Biochemist: Which surface of the target, a thioredoxin domain-containing protein from Chitinophagaceae, does this 66-residue minibinder cover?

The target sequence is: MGCNDHLAKLKTGKEGQVLPRVNLLLMDSTTQINTSNIPIGKPIVIFLFSPYCPYCQAQTREIIDKQAELSEIRFYMVSAFPISTLKEYYKMFNLEKYPNITVAQDKQGFFRTYLNPPGFPYQAIYGRDKKLLYAFLGIVKLDNIKDFISQ

The starting binder is: SIEEALKAFKNLVKKMKKRGEFPEKNEKSAFSYAMNIFSESGDFPEFYTEETMEKLKKIFEEEYNK

Predicted starting complex, target first:
Amino acid sequence: MGCNDHLAKLKTGKEGQVLPRVNLLLMDSTTQINTSNIPIGKPIVIFLFSPYCPYCQAQTREIIDKQAELSEIRFYMVSAFPISTLKEYYKMFNLEKYPNITVAQDKQGFFRTYLNPPGFPYQAIYGRDKKLLYAFLGIVKLDNIKDFISQ
Amino acid sequence: SIEEALKAFKNLVKKMKKRGEFPEKNEKSAFSYAMNIFSESGDFPEFYTEETMEKLKKIFEEEYNK
């Protein structure tokens, strides 16, 4: 599972399926949320990342730099790496500032198994109805994200 | 095994240092670079625990600063 800079649109075999029910651990190390409790009405991006991948870091930087255009998208940045490692990443990008960005640990690796990403950064884009629309490997530029939210 | 994986990481760091493959002098950034290469095989939750991550950091610190 590698760190990738080349954009590739993927066929997951899960298109049209509802966002699966997953318990995620938040960056306070104590609060768990379940994805079933994410409300409908806004697009949801599941961003699978490695804290050590420089292209994931670049994707994160693009998302925070363009927040004015992305504020109506719910970003869930998810990794199976230890919570202490994810907290370092969370602090490095000052992600606490952005109410539409949630960083979480998927301790059991559910999304890795369910989506079977070939590498990182990987983005599964869910529509306002919580059904899977698209999945991408590599850095996804702002223009592509804006196209997805027009669904 | 965990011990075999930790030994593999130690050997990776030794090789990278001998070959001058660290792009930056910053130890923290160098660790991240080594981890990107080492974790290419996967982000296995049963291996990447708080305990093993501490061991990986310690191995890196010892080998990088030799």

Structural biologist: It covers the target loops bearing Tyr52, Phe81 and Pro82, and the adjoining helix from Ile83 to Glu88. The binder's second helix lays Phe31, Met35 and Asn36 against the tyrosine. Its following loop reaches target Phe81, Pro82 and Arg112, while its third helix brings Glu50, Met53 and Lys57 to the target's Phe81–Glu88 stretch. All structures and outcomes here come from a structure prediction model rather than measurement, so real binding may differ.

Biochemist: Each trial alters the best design so far, the template. What does Phe31Arg/Ser32Phe/Met53His do to the starting one?

Structural biologist: Predicted binding is reduced. Binder Arg31 trades contact with target Tyr52 for a salt bridge to Glu88, and the new phenylalanine covers surface that serine only grazes. Position 53 leaves target Phe81 and Pro82 to hydrogen-bond with Ser84 and Thr85. The binder shifts, however, and its Asp43 loses target Phe81 and Arg112. These losses may outweigh the gains.

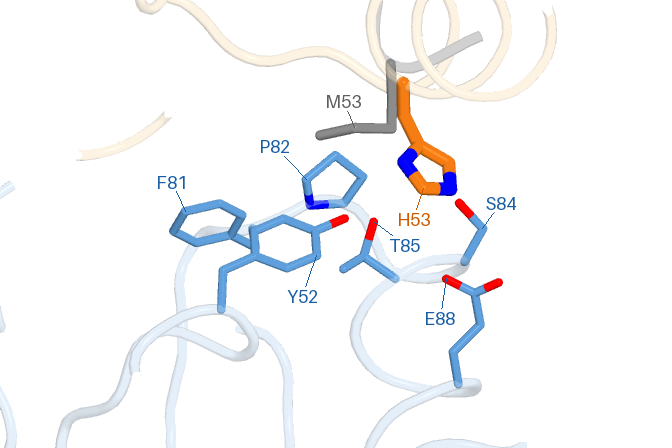
Met53His is shown near target Pro82, Ser84 and Thr85, with the old side chain gray, the new one orange and target residues blue. Here and below, any dashes link polar atoms that lie close in one sampled model; the text follows the consensus of the predictions, so the two can differ.

Biochemist: What about Glu46Val, in the binder's loop?

Structural biologist: It is predicted to be severely damaging, and the binder can no longer be placed reliably. The glutamate has no stable target contact, so contacts do not explain this.

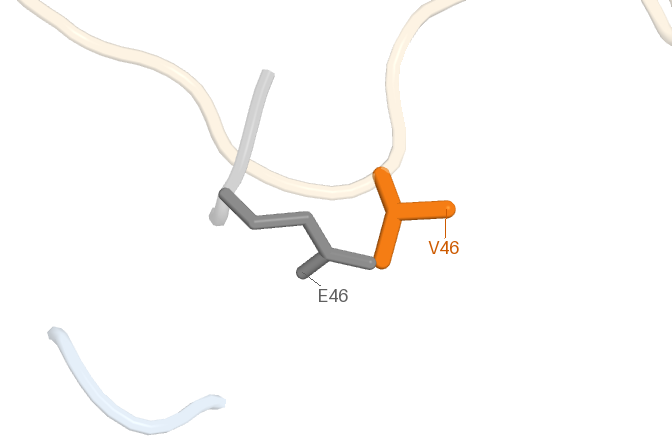
Glu46Val is laid onto the template's pose, with no target residue close enough to draw.

Biochemist: And Phe31Asn/Ser32Arg/Phe44Met/Pro45Ala?

Structural biologist: Predicted binding is greatly reduced, with no dependable arrangement of the complex. The binder gives up the rings that meet target Tyr52 and Arg112, along with a proline that may stiffen its loop. No single substitution can be blamed.

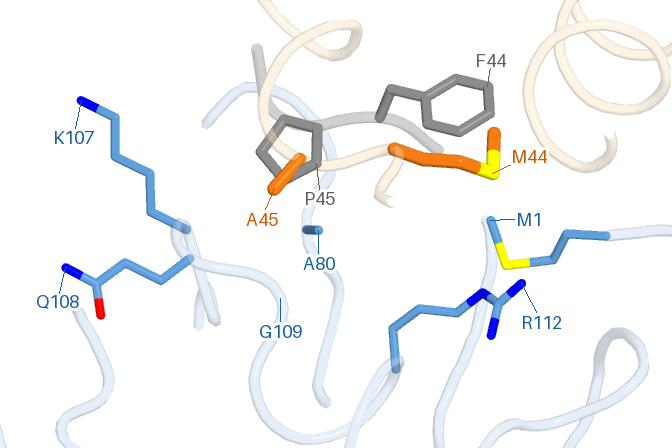
Pro45Ala and Phe44Met are shown with target Ala80, Lys107, Gln108 and Arg112.

Biochemist: How does Ser32Phe/Asn36His/Met53His fare?

Structural biologist: Predicted binding is improved, and this becomes the template. Binder Phe32 nestles among target Pro51, Tyr52, Glu88 and Met92, plausibly burying surface that serine cannot. Binder His36 keeps the asparagine's contact with target Tyr52, hydrogen-bonds to its backbone, and adds Cys3 and Pro54. Binder His53 touches target Pro82 and Thr85 and hydrogen-bonds to Ser84.

As the binder shifts, its Lys28 pairs with target Glu88 and its Tyr48 hydrogen-bonds to target Tyr52, while its Phe31 and Asp43 lose contacts. The first trial shares two of these substitutions, so the difference lies in gaining His36, keeping Phe31, or both.

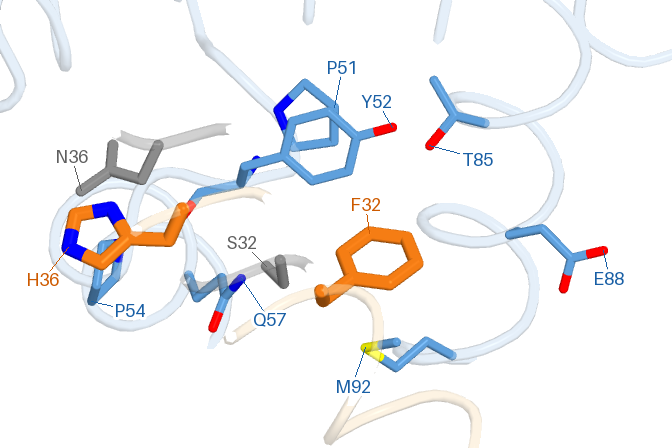
Ser32Phe and Asn36His are shown with target Pro51, Tyr52, Pro54, Glu88 and Met92.

Biochemist: What happens with Lys28Arg/Tyr48His/Glu50Asp?

Structural biologist: Predicted binding is sharply reduced, although the arginine and histidine preserve their predecessors' contacts. Binder Glu50 hydrogen-bonds to the backbone of target Ile83 and Ser84 and to the serine side chain, whereas the shorter aspartate misses Ile83. Binder His36 also loses target Cys3, and binder His53 slips off target Pro82. A carboxylate suits the exposed backbone amides at the start of a helix, so its reach may matter.

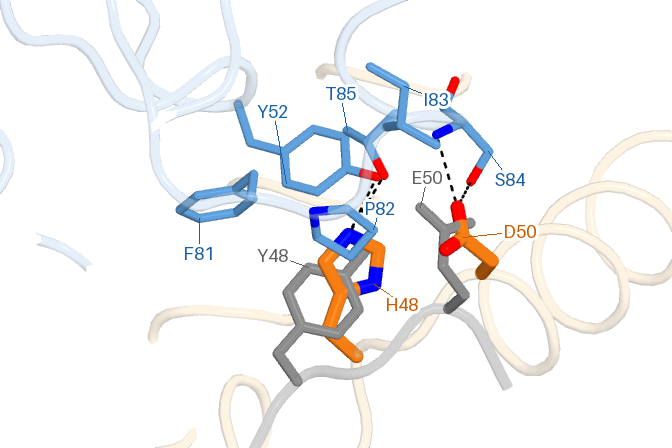
Tyr48His and Glu50Asp appear beside target Tyr52, Pro82, Ile83 and Ser84.

Biochemist: And Tyr48Leu alone?

Structural biologist: That is predicted to be damaging. From the binder's loop, leucine still meets target Phe81 and Pro82, but loses both the packing and the hydrogen bond with Tyr52. In this template, tyrosine apparently helps by spanning the two target loops.

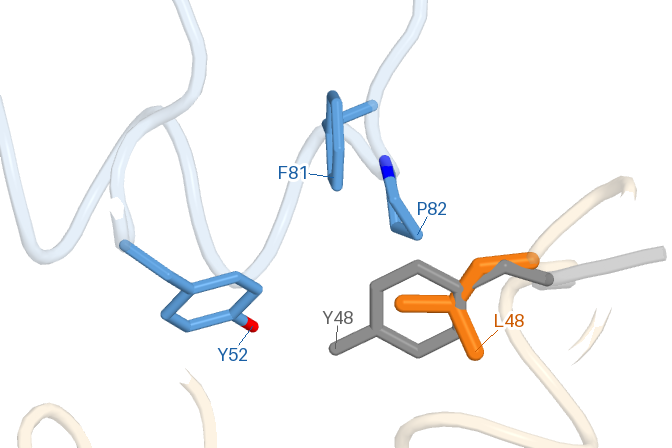
Tyr48Leu is shown with target Tyr52, Phe81 and Pro82.

Biochemist: What does His36Phe do in the second helix?

Structural biologist: Predicted binding is essentially unchanged, and the template keeps histidine. Phenylalanine lies against the same target residues, Cys3, Tyr52 and Pro54, without the backbone hydrogen bond. This suggests that the ring's packing matters more than that bond.

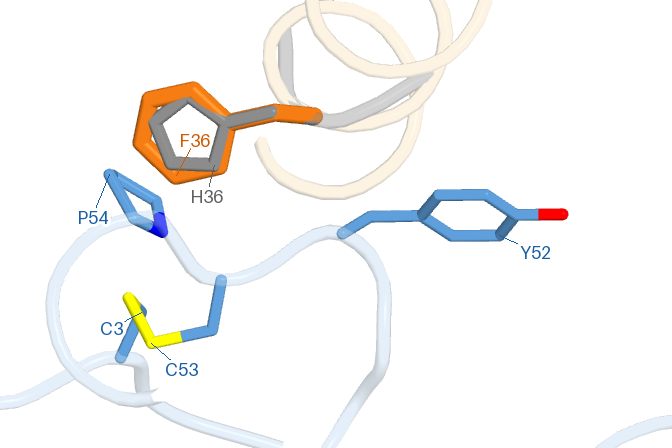
His36Phe appears with target Cys3, Tyr52, Cys53 and Pro54.

Biochemist: And Phe32Leu, a turn away?

Structural biologist: Predicted binding is greatly reduced, and the binder's placement becomes uncertain. Leucine is also hydrophobic, so the site between target Pro51, Tyr52, Glu88 and Met92 seems to need the size or flat face of the ring.

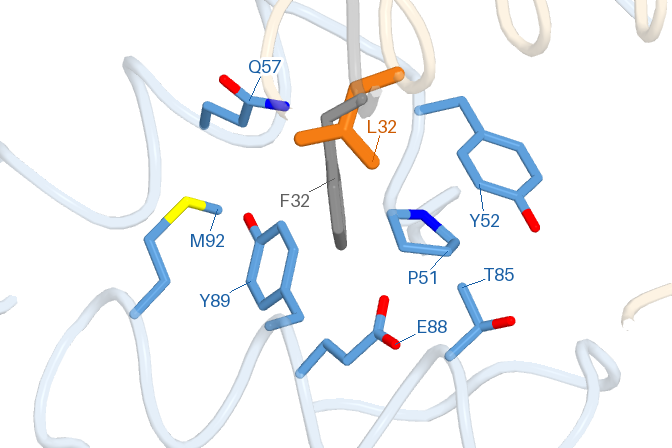
Phe32Leu is shown among target Pro51, Tyr52, Glu88, Tyr89 and Met92.

Biochemist: What comes of His36Trp/Glu40Trp/Glu50Trp?

Structural biologist: The set is predicted to be highly damaging, and no trustworthy complex emerges. Binder Glu40 only brushes target Cys3, but tryptophan at 36 may crowd target Tyr52 and Pro54, and at 50 it removes the carboxylate that caps the target helix.

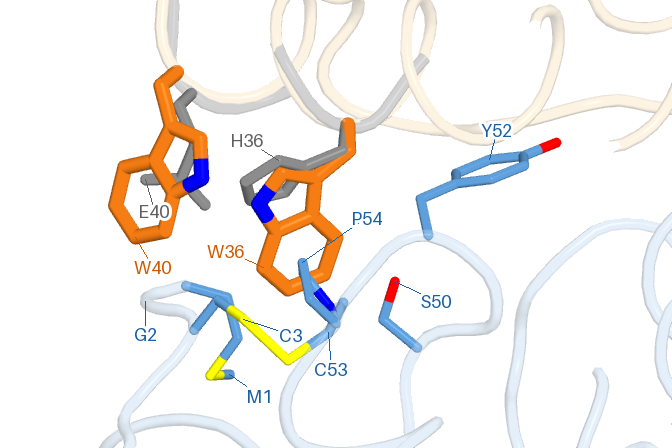
His36Trp and Glu40Trp are laid onto the template's pose near target Cys3, Tyr52 and Pro54.

Biochemist: How about Lys28Glu/Glu50Val/His53Lys?

Structural biologist: Predicted binding is heavily reduced, with no settled placement. Glutamate at 28 may repel target Glu88, the lysine's salt-bridge partner. Valine cannot make side-chain hydrogen bonds to target Ile83 and Ser84, and a flexible lysine replaces the ring beside target Pro82 and Thr85. Any of these could contribute.

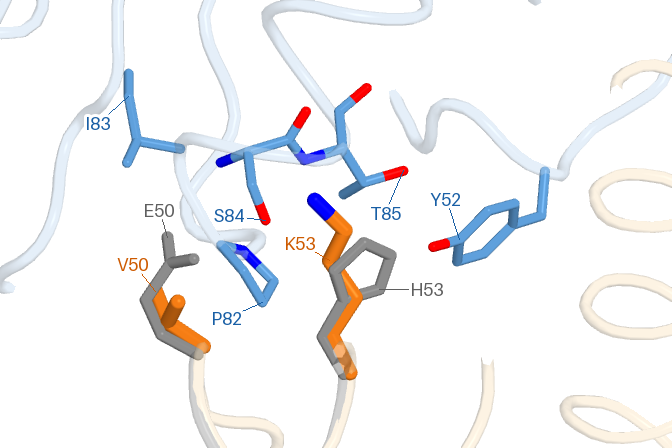
His53Lys and Glu50Val are overlaid on the template's pose beside target Pro82, Ile83, Ser84 and Thr85.

Biochemist: And Phe31Leu/Met35Ala/Glu40Met/Glu50Ser?

Structural biologist: This is predicted to be severely damaging, leaving the new contacts unknown. Binder Phe31 and Glu40 hardly reach the target in the template. Likelier causes are trimming binder Met35, which rests on target Tyr52, and shortening binder Glu50, since serine probably cannot span the gap to the target helix.

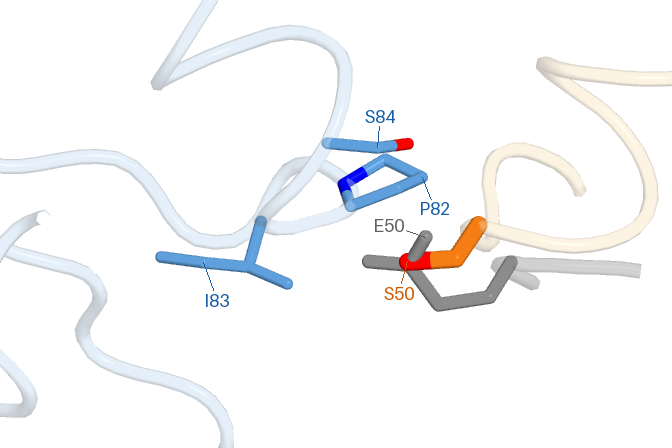
Glu50Ser is laid onto the template's pose with target Pro82, Ile83 and Ser84.

Biochemist: What does Pro23Lys do, in the loop before the second helix?

Structural biologist: It is predicted to be advantageous and joins the template. Neither residue makes a lasting target contact, so the interface offers no explanation. A change in loop flexibility or charge is possible.

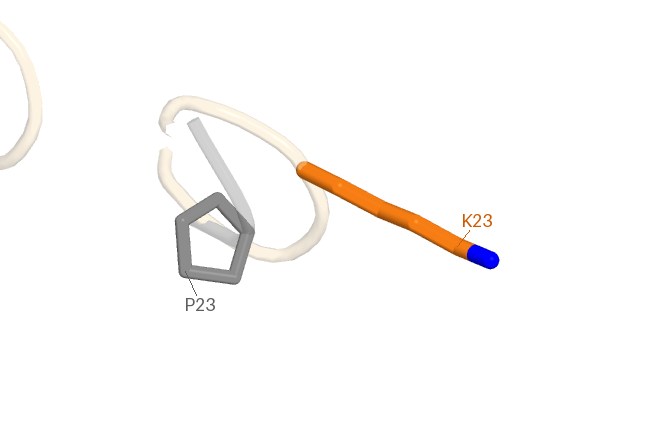
Pro23Lys is shown with no target residue near enough to draw.

Biochemist: How does Tyr48Leu behave on this template?

Structural biologist: Predicted binding is again reduced. Leucine keeps target Phe81 and Pro82 and loses Tyr52. Binder Glu40 gains a hydrogen bond to the backbone of target Cys3, and binder Phe44 meets target Phe81, but these apparently do not compensate.

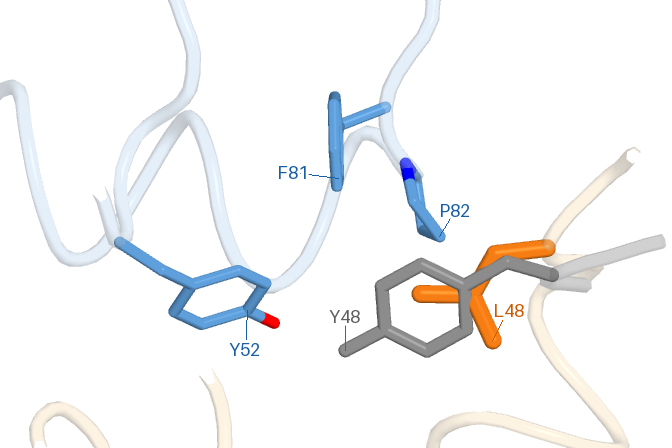
Tyr48Leu appears beside target Tyr52, Phe81 and Pro82.

Biochemist: What about Met35Leu/Ser39Asp/Thr49Ile/Glu50Asp?

Structural biologist: Predicted binding is greatly reduced, without a reliable model of the complex. Binder Ser39 and Thr49 have little or no target contact to lose. Branched leucine may fit target Tyr52 less well than methionine, and aspartate again shortens the helix-capping side chain, though neither effect is isolated.

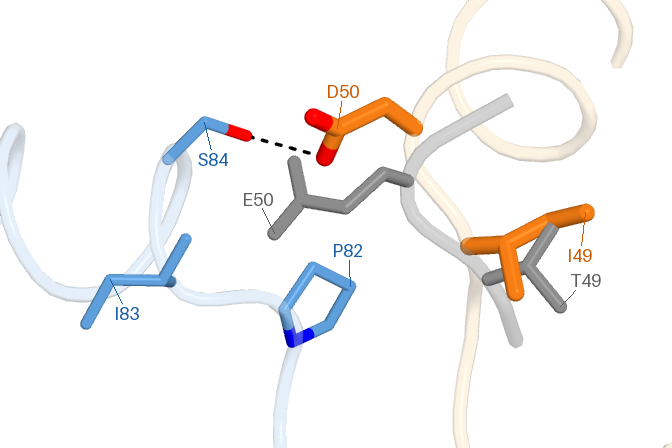
Glu50Asp and Thr49Ile are shown with target Pro82, Ile83 and Ser84.

Biochemist: And Met35Tyr/Phe44Glu/His53Phe?

Structural biologist: Together they are predicted to be very damaging, and the binder finds no clear position. Tyrosine may be too bulky against target Tyr52, while phenylalanine lacks histidine's polar atoms beside target Pro82 and Thr85. Binder Phe44 has no consistent target partner in this template, so any effect there may be indirect.

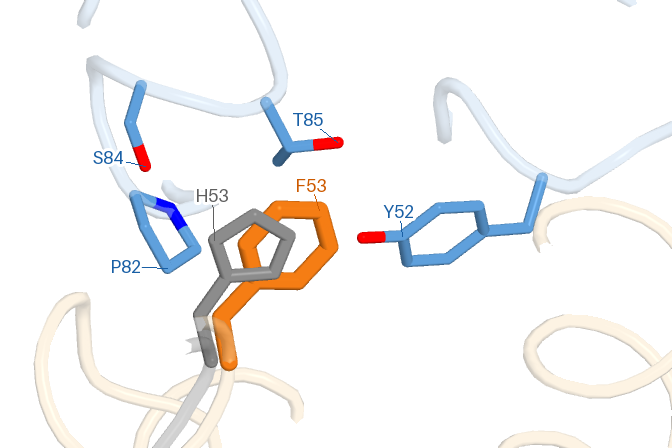
His53Phe is overlaid on the template's pose near target Tyr52, Pro82, Ser84 and Thr85.

Biochemist: What happens with Lys28Leu/Phe31Arg/Thr49Ser/Glu54Ala?

Structural biologist: Predicted binding is improved, and all four enter the template. Binder Leu28 gives up the salt bridge to target Glu88 but lies against that residue and Met92. Binder Arg31 takes over the bridge, replacing a ring that only skims target Tyr52. Position 49 still just grazes the target, and 54 stays clear. Meanwhile, binder Tyr48 loses target Tyr52 and most of its contact with Pro82.

Dividing packing and charge pairing between two positions may explain the gain, but no substitution can be credited alone. Arg31 also appears in the first trial, so its value may depend on its neighbors.

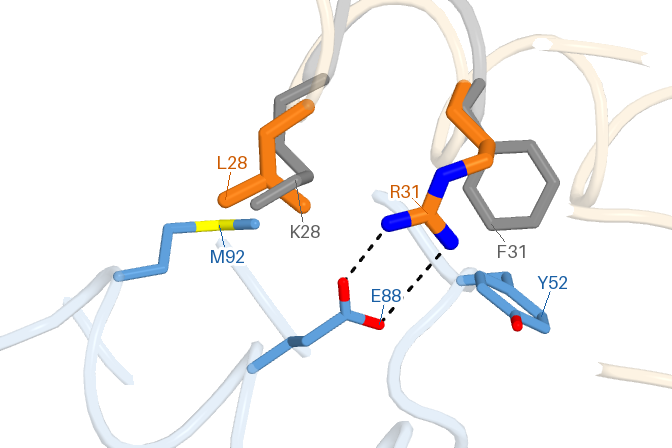
Lys28Leu and Phe31Arg are shown with target Tyr52, Glu88 and Met92.

Biochemist: How does Phe32Met/Met35Asn/Phe47Met/Tyr48Lys fare?

Structural biologist: Predicted binding is sharply reduced, and the arrangement is too uncertain to read. Binder Phe47 and Tyr48 now offer little direct contact. Suspicion falls more on removing the ring that meets target Pro51, Tyr52, Glu88, Tyr89 and Met92, and on putting a short, polar asparagine beside target Tyr52.

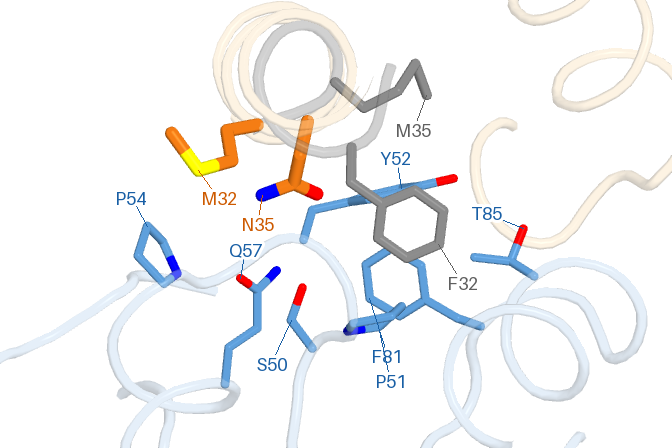
Phe32Met and Met35Asn are laid onto the template's pose near target Pro51, Tyr52 and Phe81.

Biochemist: And Glu21Lys/Ser39Ala/Phe47Leu?

Structural biologist: That combination is predicted to be damaging. Binder positions 21 and 47 lie in loops and 39 in the second helix. None engages the target steadily before or after, so the contacts leave this unexplained.

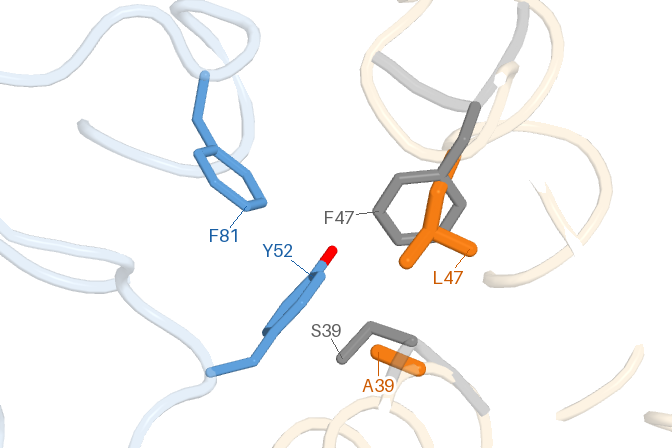
Phe47Leu and Ser39Ala appear with target Tyr52 and Phe81.

Biochemist: What does His36Phe/Tyr48Phe/Glu50Asn do?

Structural biologist: Predicted binding is greatly reduced, with no credible placement. Phenylalanine at 36, facing target Cys3, Tyr52 and Pro54, is predicted to be tolerated in an earlier template, and binder Tyr48 only brushes target Pro82. By inference, the likeliest cause is Glu50Asn, which removes both charge and reach at target Ile83 and Ser84.

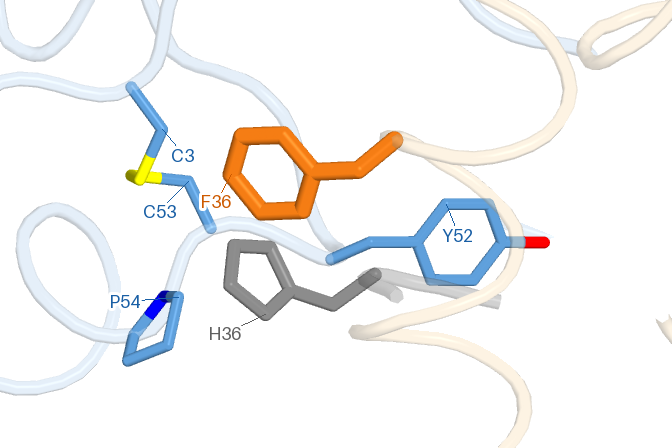
His36Phe is overlaid on the template's pose with target Cys3, Tyr52, Cys53 and Pro54.

Biochemist: Which design is best overall?

Structural biologist: The one carrying Pro23Lys/Lys28Leu/Phe31Arg/Ser32Phe/Asn36His/Thr49Ser/Met53His/Glu54Ala. Its predicted binding is greatly improved over the start, and its interface is modelled with confidence.

Its sequence is: SIEEALKAFKNLVKKMKKRGEFKEKNELSARFYAMHIFSESGDFPEFYSEETHAKLKKIFEEEYNK

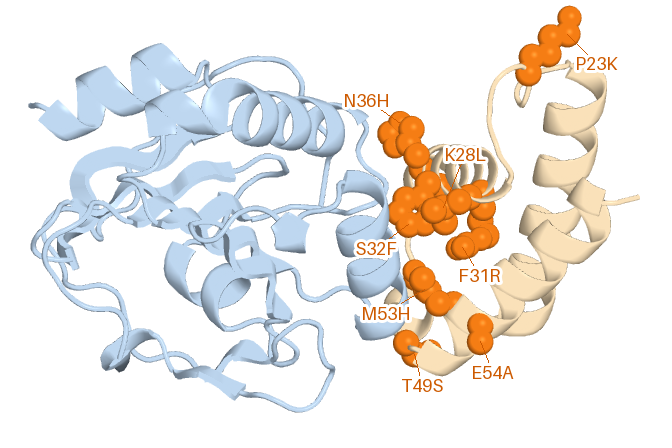
The whole final complex is shown with the target pale blue, the binder pale orange and side chains that differ from the start as orange spheres.

Biochemist: So what does this target want from a binder?

Structural biologist: The predictions favor close packing around target Tyr52. That means phenylalanine at binder position 32, methionine at 35, and a modest ring, histidine or phenylalanine, at 36. They also favor glutamate at binder position 50 to cap the target helix at Ile83 and Ser84. Every variant replacing it has greatly reduced predicted binding, though always alongside other substitutions.

In the best design, binder Arg31 and Lys57 pair with target Glu88, and binder Leu28 covers target Glu88 and Met92. Binder His53 sits against target Tyr52 and Pro82, hydrogen-bonding to the tyrosine.

The predictions argue against leucine at binder position 32, and at 48 while tyrosine there spans both target loops. Less directly, they disfavor a shorter or uncharged residue at 50 and an acid facing target Glu88. Loop positions without target contacts matter too, with lysine favored over proline at 23 and glutamate over valine at 46.